# Changes to a nanobody against a Pseudonocardia ATPase domain

Target, ATP-binding region ATPase domain protein from Pseudonocardia: MLVTIHQPRPDELADVREQVREALRDMDIAPDGEVGAAVVIVADELAVNAVTHARTPFAVSVEPRRDEVGREVVRVAVSDGAWSVQGGPETVTDGRPRLGLPMVRGLSVRWGIETRDEGKTVWADVRR

Starting nanobody, numbered sequentially along the chain: EVQLVESGGGLVQAGGSLRLSCVASGITVSTSILAWYRQPPGNERDWVATILNEKILYADSVKGRFTVSRDNAKNTLYLQMNSLEPEDTATYYCWDQTNGIWGQGTLVTVSS

Here is the predicted structure of the unmutated complex.
């Protein structure tokens, strides 16, 4: 499992991608393969959202998991201190993130958002 | 200033082929995460494909029919569309993931 902390600046995104690539190698997943590229692209998108819209420090995590039916997945999560996505308050009230990018949906088997008093976590599960 | 300009759209018969271009300025296509999206009439913008370095990921609906490539010297991203079907009718957009910048779009109409 990887957890890294980043400042909300565009120049942090290259480091996000490299840290995720290193985590994938530690999981014996080729970063330039289909699964690895999907994980990197999803992680970048979630981090871009934190940089652009949340404007708070954020954490990126990558970990192996199994979904509810036992399929192996890689969970990518970005956690920040903002209460909304895309500048919209409470965008998770229906249980669906308002990221609006079909790419995340197309590359993941599941995705979601969890809100807390001091922040939120947006996550996506990419099938391994 | 980041700009993306799509071209190459038009009317084509089902089964035909078309090649779209996206000329970029203000970014370098070889180091950017770039994508093609499409918006069918009256519908939401759908993901088509994304390129990162040498890896290209496609939506299931276009796998095997569409191919993404780029020309780094011309700073241009391409979408080669083969075996076109009427459901491929849409305005096609180039998108820069890092900057959140869309092109103006180019309309593709596939007639049966």
């Amino acid at each position: 499992m990887l957890v890294t902390i980043h400042q909300p600046r565009p120049d942090e995104l290259a480091d996000v991608r490299e840290q995720v690539r290193e985590a994938l190698r530690d999981m014996d997943i080729a970063p330039d393969g289909e699964v690895g590229a999907a994980v990197v692209i999803v992680a970048d998108e979630l981090a871009v959202n934190a940089v652009t819209h949340a404007r708070t420090p954020f954490a990126v995590s990558v970990e192996p998991r199994r979904d509810e039916v036992g399929r192996e997945v890689v969970r990518v999560a970005v956690s920040d201190g903002a209460w909304s996505v895309q500048g919209g308050p409470e965008t998770v009230t229906d249980g669906r993130p308002r990221l609006g990018l079909p790419m995340v949906r197309g590359l993941s088997v599941r995705w979601g958002i969890e809100t807390r008093d001091e922040g939120k976590t947006v996550w996506a599960d990419v099938r391994r | 200033e980041v700009q993306l300009v799509e071209s190459g759209g038009g009317l084509v018969q089902a089964g035909g082929s078309l090649r779209l271009s996206c000329v970029a300025s203000g970014i370098t296509v070889s180091t950017s995460i770039l994508a093609w999206y499409r918006q069918p009439p009256g519908n939401e913008r759908d993901w088509v494909a994304t390129i990162l370095n040498e890896k290209i990921l496609y939506a299931d609906s276009v796998k095997g029919r569409f191919t993404v490539s780029r020309d780094n010297a011309k700073n241009t991203l391409y979408l080669q569309m083969n075996s076109l079907e009427p459901e491929d009718t849409a305005t096609y957009y180039c998108w820069d993931q890092t900057n959140g910048i869309w092109g103006q779009g180019t309309l593709v109409t596939v007639s049966s």

All structures and binding outcomes reported here were predicted by computation, not measured.

1. The first design made Leu57Val + Gln97Phe, in CDR2 and CDR3 of a nanobody that had no reliable placement on the target. Predicted affinity was lower. The variant could not be placed reliably either, so contacts offered no explanation.

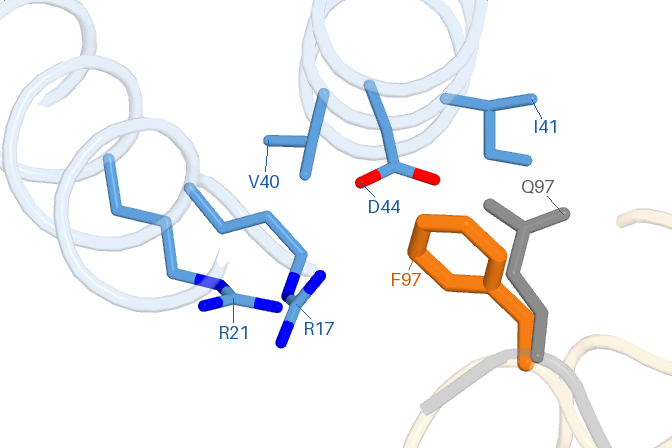
Gln97Phe near target Val40, Ile41 and Asp44, with the old binder overlaid on the new pose (old side chain gray, new orange, target residues blue). These views use one predicted model apiece and draw its polar contacts as dashes; the text follows the consensus of the predictions, so the two can differ.

2. Val29Ile + Gly100Asp altered CDR1 and CDR3 of the starting nanobody, whose contacts were unknown. Predicted affinity was much higher, and both changes were carried forward. The binder now had a defined pose, but neither new residue touched the target consistently, leaving the gain unexplained.

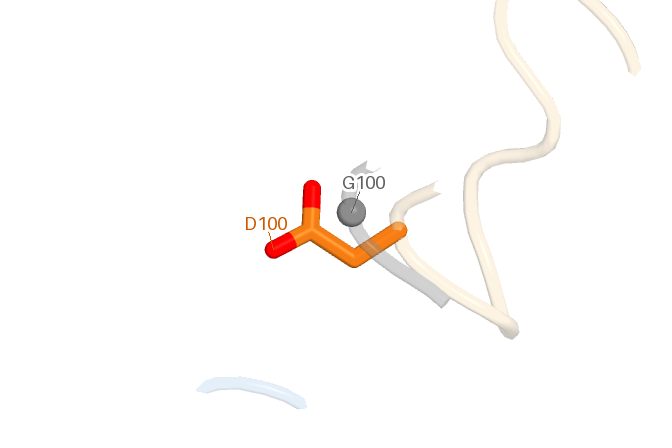
Gly100Asp, with no target residue near enough to draw.

3. Thr50Val + Leu52Tyr + Leu57Val altered three CDR2 residues. Thr50 had rested on target Ile41 and Met103, Leu52 on Val40 and Ile41, and Leu57 on Glu34, Ala37, Ala38 and Leu107. Predicted affinity fell far below the best design so far, and the pose became uncertain. This largely nonpolar helical surface may not have tolerated the altered shapes.

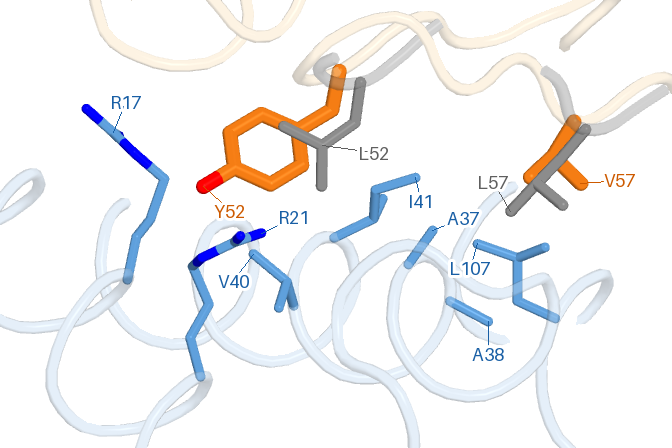
Leu57Val and Leu52Tyr near target Ala37, Val40, Ile41 and Leu107.

4. In Asn53Leu + Lys55Thr, the original CDR2 asparagine had grazed target Arg21 and Asp32, while the lysine lay against Gly33, Glu34 and Ala37. Predicted affinity was higher, and both changes were kept. Leu53 remained peripheral, but Thr55 hydrogen-bonded to the target's Asp32 backbone while still touching Glu34 and Ala37. Binder Trp95 also reached target Gly100. The short hydroxyl side chain may have anchored the loop, though it was not tested alone.

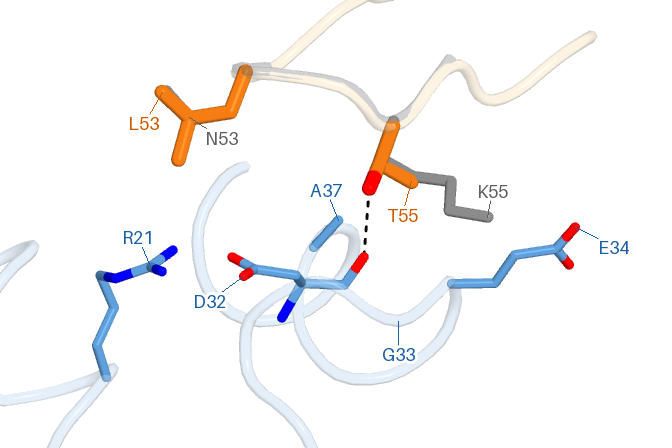
Lys55Thr and Asn53Leu beside target Arg21, Asp32, Glu34 and Ala37.

5. Gln97His + Asp100Glu followed in CDR3. Gln97 had hydrogen-bonded to the target's Ile41 backbone, Asp44 and Arg98, and touched Glu45 and Met103. Asp100 had by now formed a salt bridge with target Arg98. The result was much lower predicted affinity. His97 bonded to target Asp44 and Glu45 but lost the other contacts, and Glu100 only brushed target Val48. Both positions probably depended on side-chain geometry as well as polarity.

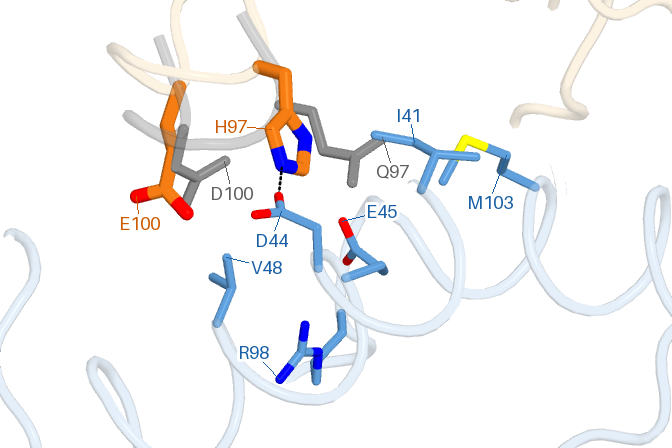
Gln97His and Asp100Glu with target Ile41, Asp44, Glu45 and Arg98.

6. Leu52Pro + Leu53Pro + Asp100Leu replaced a leucine seated on target Ala37, Val40 and Ile41, its peripheral neighbor, and the partner of target Arg98. Predicted affinity was lower. Pro52 scarcely reached target Ile41, Pro53 made no lasting contact, and Leu100 settled on Val48. Lost packing and a constrained CDR2 backbone likely outweighed new contacts, including a salt bridge from binder Glu44 to target Arg98.

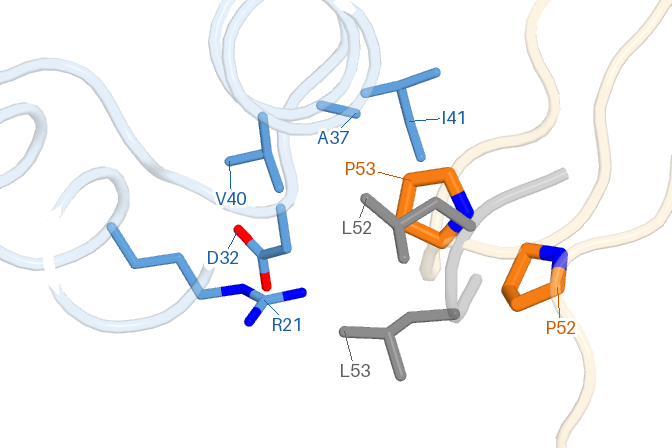
Leu52Pro and Leu53Pro near target Ala37, Val40 and Ile41.

7. Ile29Val + Leu57Val + Asp100Gly shortened a residue with no stable contact, the leucine spanning four target residues, and the aspartate paired with target Arg98. Predicted affinity dropped sharply. Val57 retained only target Leu107, and Gly100 could not form the salt bridge. Valine seemed too short to cover the patch, although the lost charge may also have mattered.

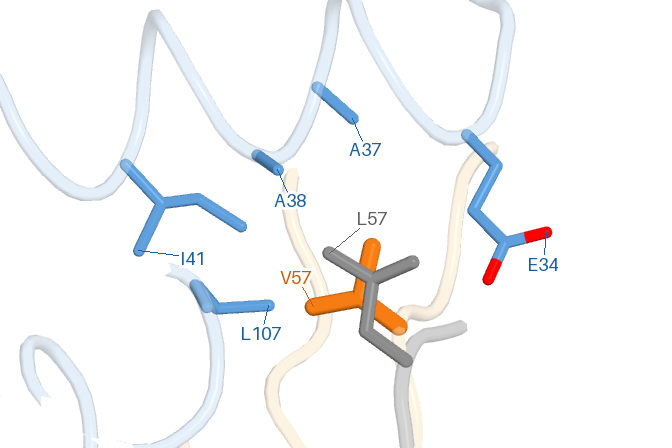
Leu57Val facing target Glu34, Ala37, Ala38 and Leu107.

8. Before Ile33Leu + Leu53Ile + Asp100Asn, CDR1 Ile33 lay on target Ile41 and Asp44, Leu53 skimmed Arg21 and Asp32, and Asp100 paired with Arg98. This design had far lower predicted affinity. Leu33 kept only target Asp44, Ile53 had no persistent contact, and neutral Asn100 just reached Arg96. Binder Leu52 also left target Ala37 and Val40, suggesting that looser packing compounded the loss of charge.

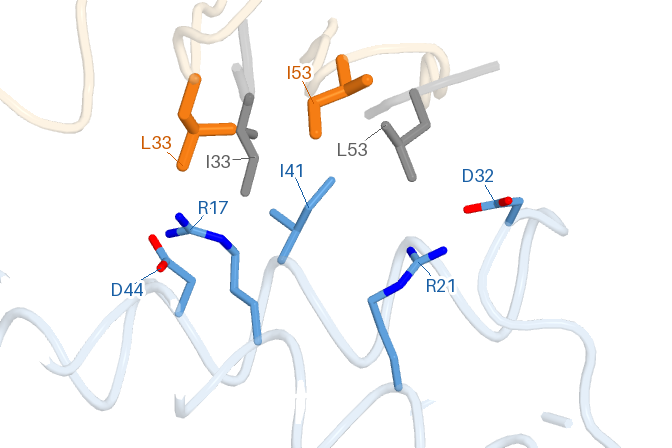
Ile33Leu and Leu53Ile near target Arg21, Asp32, Ile41 and Asp44.

9. Leu57Phe + Thr98Leu enlarged the leucine on the target's Ala37 patch and replaced a CDR3 threonine that touched target Leu13 and hydrogen-bonded to Asp44. Predicted affinity was much lower. Phe57 kept leucine's contacts and added target Ile41, while Leu98 lay against Arg17 without a hydrogen bond. Binder Ile33, Tyr37 and Trp95 lost contacts, so the added bulk may have shifted the interface.

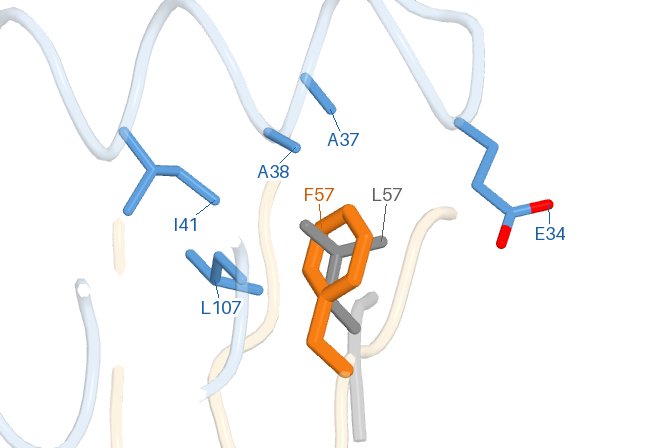
Leu57Phe against target Ala37, Ala38, Ile41 and Leu107.

10. Leu53Phe + Thr55Val + Gln97Phe replaced the peripheral leucine and the residues hydrogen-bonded to the target's Asp32 and Ile41 backbones. Predicted affinity fell steeply, and no reliable pose remained. Neither valine nor phenylalanine has a side chain able to make those bonds, a plausible cause.

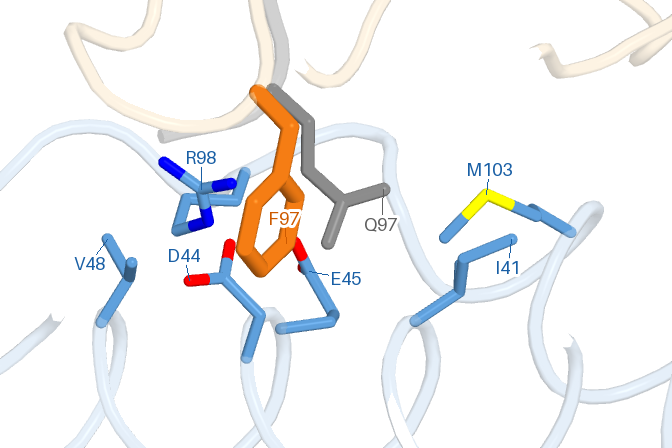
Gln97Phe near target Ile41, Asp44 and Glu45, with the variant overlaid on the earlier design's pose.

11. Ile33Val + Leu57Met + Thr98Asn changed residues that had touched target Ile41 and Asp44, the Ala37 patch, and Leu13 and Asp44, respectively. A large decrease in predicted affinity followed. Val33 shifted to target Arg17, and Met57 lost Ala38. Asn98 hydrogen-bonded to target Arg17 and Asp44, but this apparently did not offset the poorer nonpolar fit.

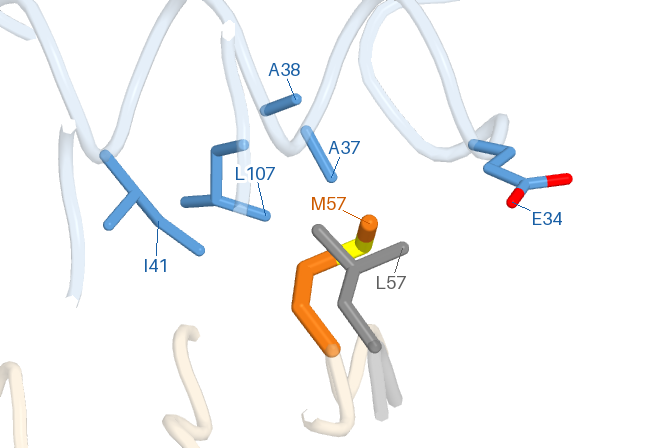
Leu57Met among target Glu34, Ala37, Ala38 and Leu107.

12. Leu57Ile + Asp100Glu made conservative changes at the target's Ala37 patch and at the salt bridge to target Arg98. Predicted affinity was lower than for the best design so far. Ile57 held only target Glu34, while Glu100 turned to target Val48 and Thr52. Moving the branch point and lengthening the acid each appeared to spoil a specific fit.

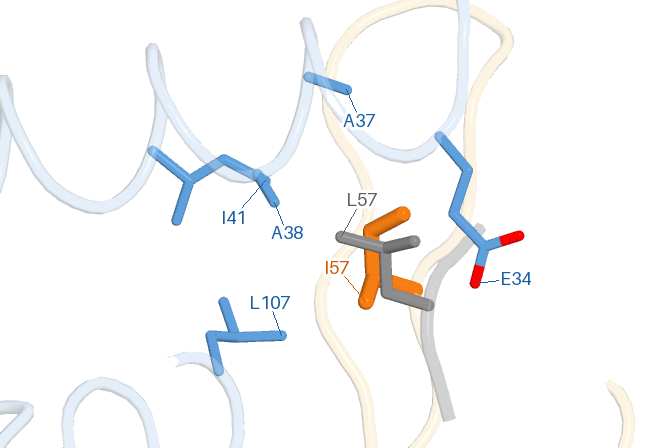
Leu57Ile beside target Glu34, Ala37, Ala38 and Leu107.

13. Leu53Val + Thr98Asp + Asp100Gly altered the peripheral leucine, the threonine bonded to target Asp44, and the partner of target Arg98. Predicted affinity was higher, and all three changes were carried forward. Asp98 kept target Leu13 and formed a salt bridge with Arg17, while Val53 and Gly100 made no stable contact. Binder Leu57 also reached target Ile41. The new charge pair may have outweighed both the lost one and repulsion from nearby target Asp44.

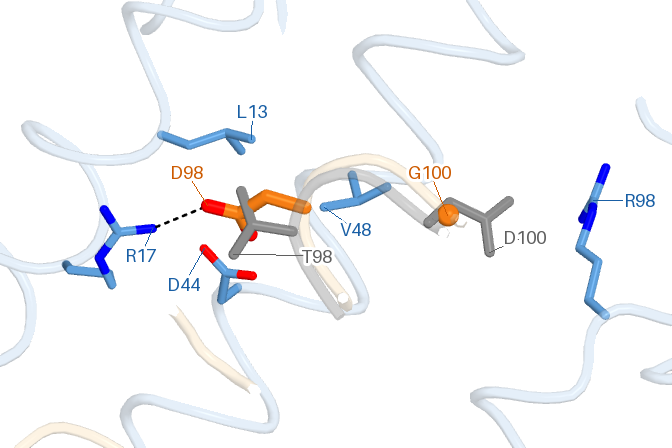
Thr98Asp and Asp100Gly with target Leu13, Arg17, Asp44 and Arg98.

14. Asp98Thr + Gly100Asp reverted the aspartate paired with target Arg17 and the contact-free glycine. Predicted affinity declined. Thr98 regained its hydrogen bond to target Asp44, but Asp100 found no steady partner, so one salt bridge was apparently lost without replacement.

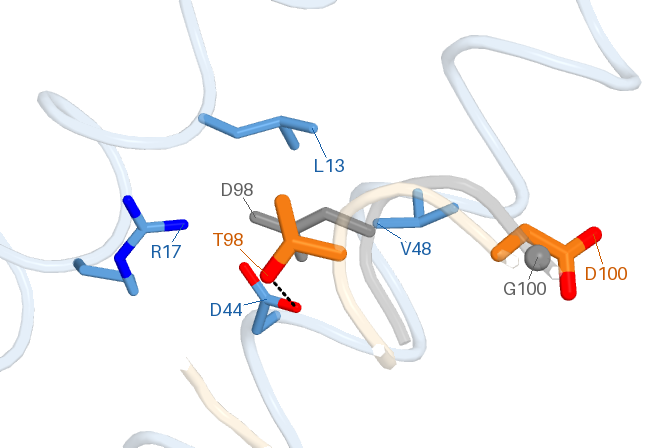
Asp98Thr and Gly100Asp near target Leu13, Arg17 and Asp44.

15. Thr50Ser + Asp98Thr + Gly100Asp repeated those reversions and trimmed the threonine resting on target Ile41. Predicted affinity was essentially unchanged from the best design so far. Ser50 only grazed target Ile41 and Met103, Thr98 bonded to Asp44, and Asp100 paired with Arg98. That salt bridge may have compensated for the one lost, though the contacts did not show why serine favored it.

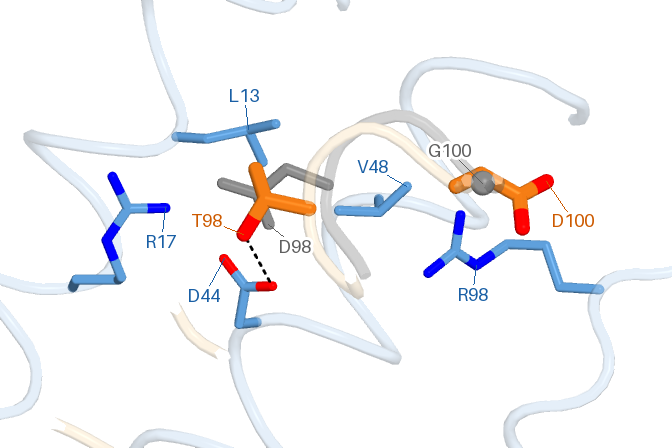
Asp98Thr and Gly100Asp with target Arg17, Asp44 and Arg98.

16. Thr50Ser + Asp98Thr changed the residues on target Ile41 and Arg17 while leaving Gly100 in place. Predicted affinity was far lower. Ser50 again made slight contact, and Thr98 only skimmed target Leu13, Arg17, Asp44 and Val48. Since design 15 differed only by having Asp100, CDR3 seemed to need an aspartate at one of the two positions.

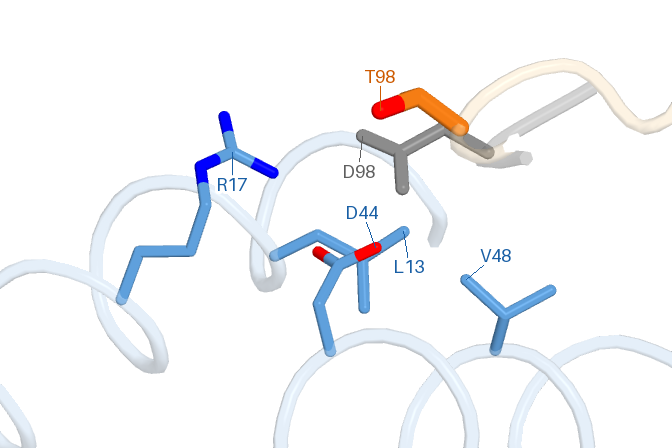
Asp98Thr near target Leu13, Arg17, Asp44 and Val48.

17. Val53Leu + Asp98Thr replaced the contact-free valine and the partner of target Arg17. Here predicted affinity was much lower. Leu53 brushed target Arg21 and Asp32, and Thr98 made only glancing contacts. With neither aspartate present, CDR3 was probably poorly anchored.

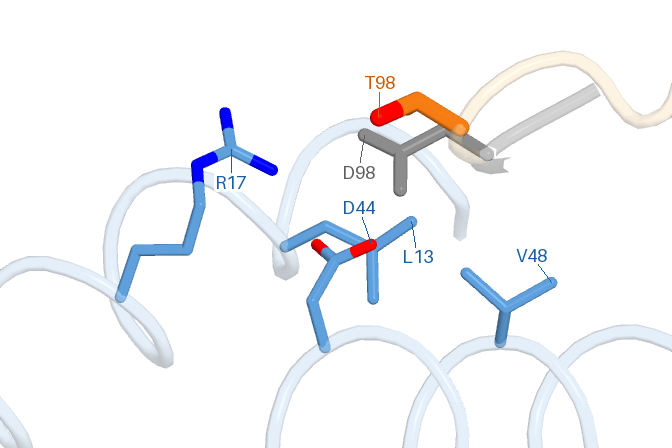
Asp98Thr facing target Leu13, Arg17, Asp44 and Val48.

18. Val53Leu + Gly100Asp changed two residues without stable contacts and retained Asp98. Predicted affinity stayed about the same. Leu53 was again peripheral, and Asp100 formed a salt bridge with target Arg98, apparently adding little. This sequence differed from design 4 only by Thr98Asp, supporting that change as the source of the gain in design 13.

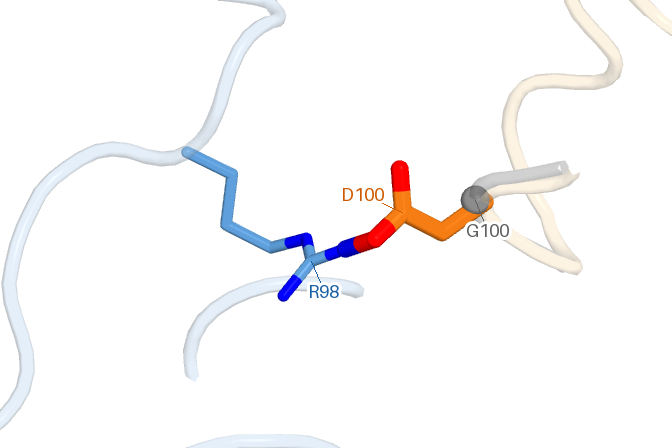
Gly100Asp beside target Arg98.

Design 13 was the best overall. It carried Val29Ile + Asn53Val + Lys55Thr + Thr98Asp, with a confidently modelled interface and much higher predicted affinity than the starting nanobody.

Final sequence: EVQLVESGGGLVQAGGSLRLSCVASGITISTSILAWYRQPPGNERDWVATILVETILYADSVKGRFTVSRDNAKNTLYLQMNSLEPEDTATYYCWDQDNGIWGQGTLVTVSS

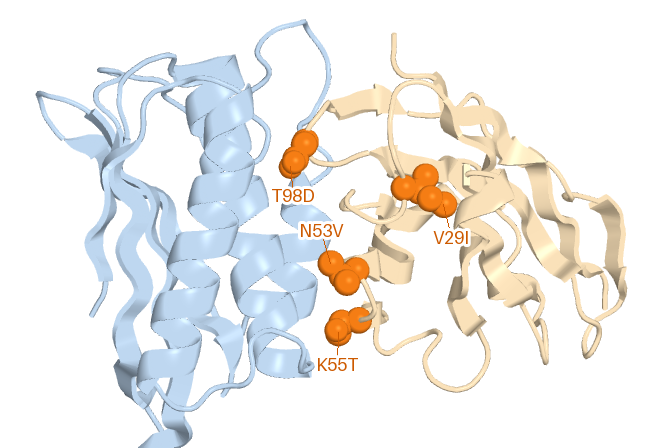
The final complex, with the target pale blue, the binder pale orange and side chains differing from the start as orange spheres.

The predictions favored close nonpolar packing on the target's helices: binder Leu57 over Ala37, Ala38, Ile41 and Leu107, Leu52 on Val40 and Ile41, and a small residue at 50 beside Ile41. Binder Ile33 rested on target Asp44. In the framework, which was never varied, Trp47 covered target Pro102, Met103, Gly106 and Leu107, while Tyr37 and Trp102 met Leu99.

The favored polar anchors were binder Thr55 on the target's Asp32 backbone, Gln97 on the Ile41 backbone and Asp44, and Asp98 paired with Arg17. Asp100 offered an alternative link to target Arg98 but appeared dispensable once Asp98 was present. Binder position 53 contributed little direct contact.

The predictions disfavored designs that replaced binder Ile33, Leu52, Leu57 or Gln97, even conservatively, although these changes always came with others. They also argued against prolines at 52 and 53, glutamate at 100, and leaving both 98 and 100 without an aspartate.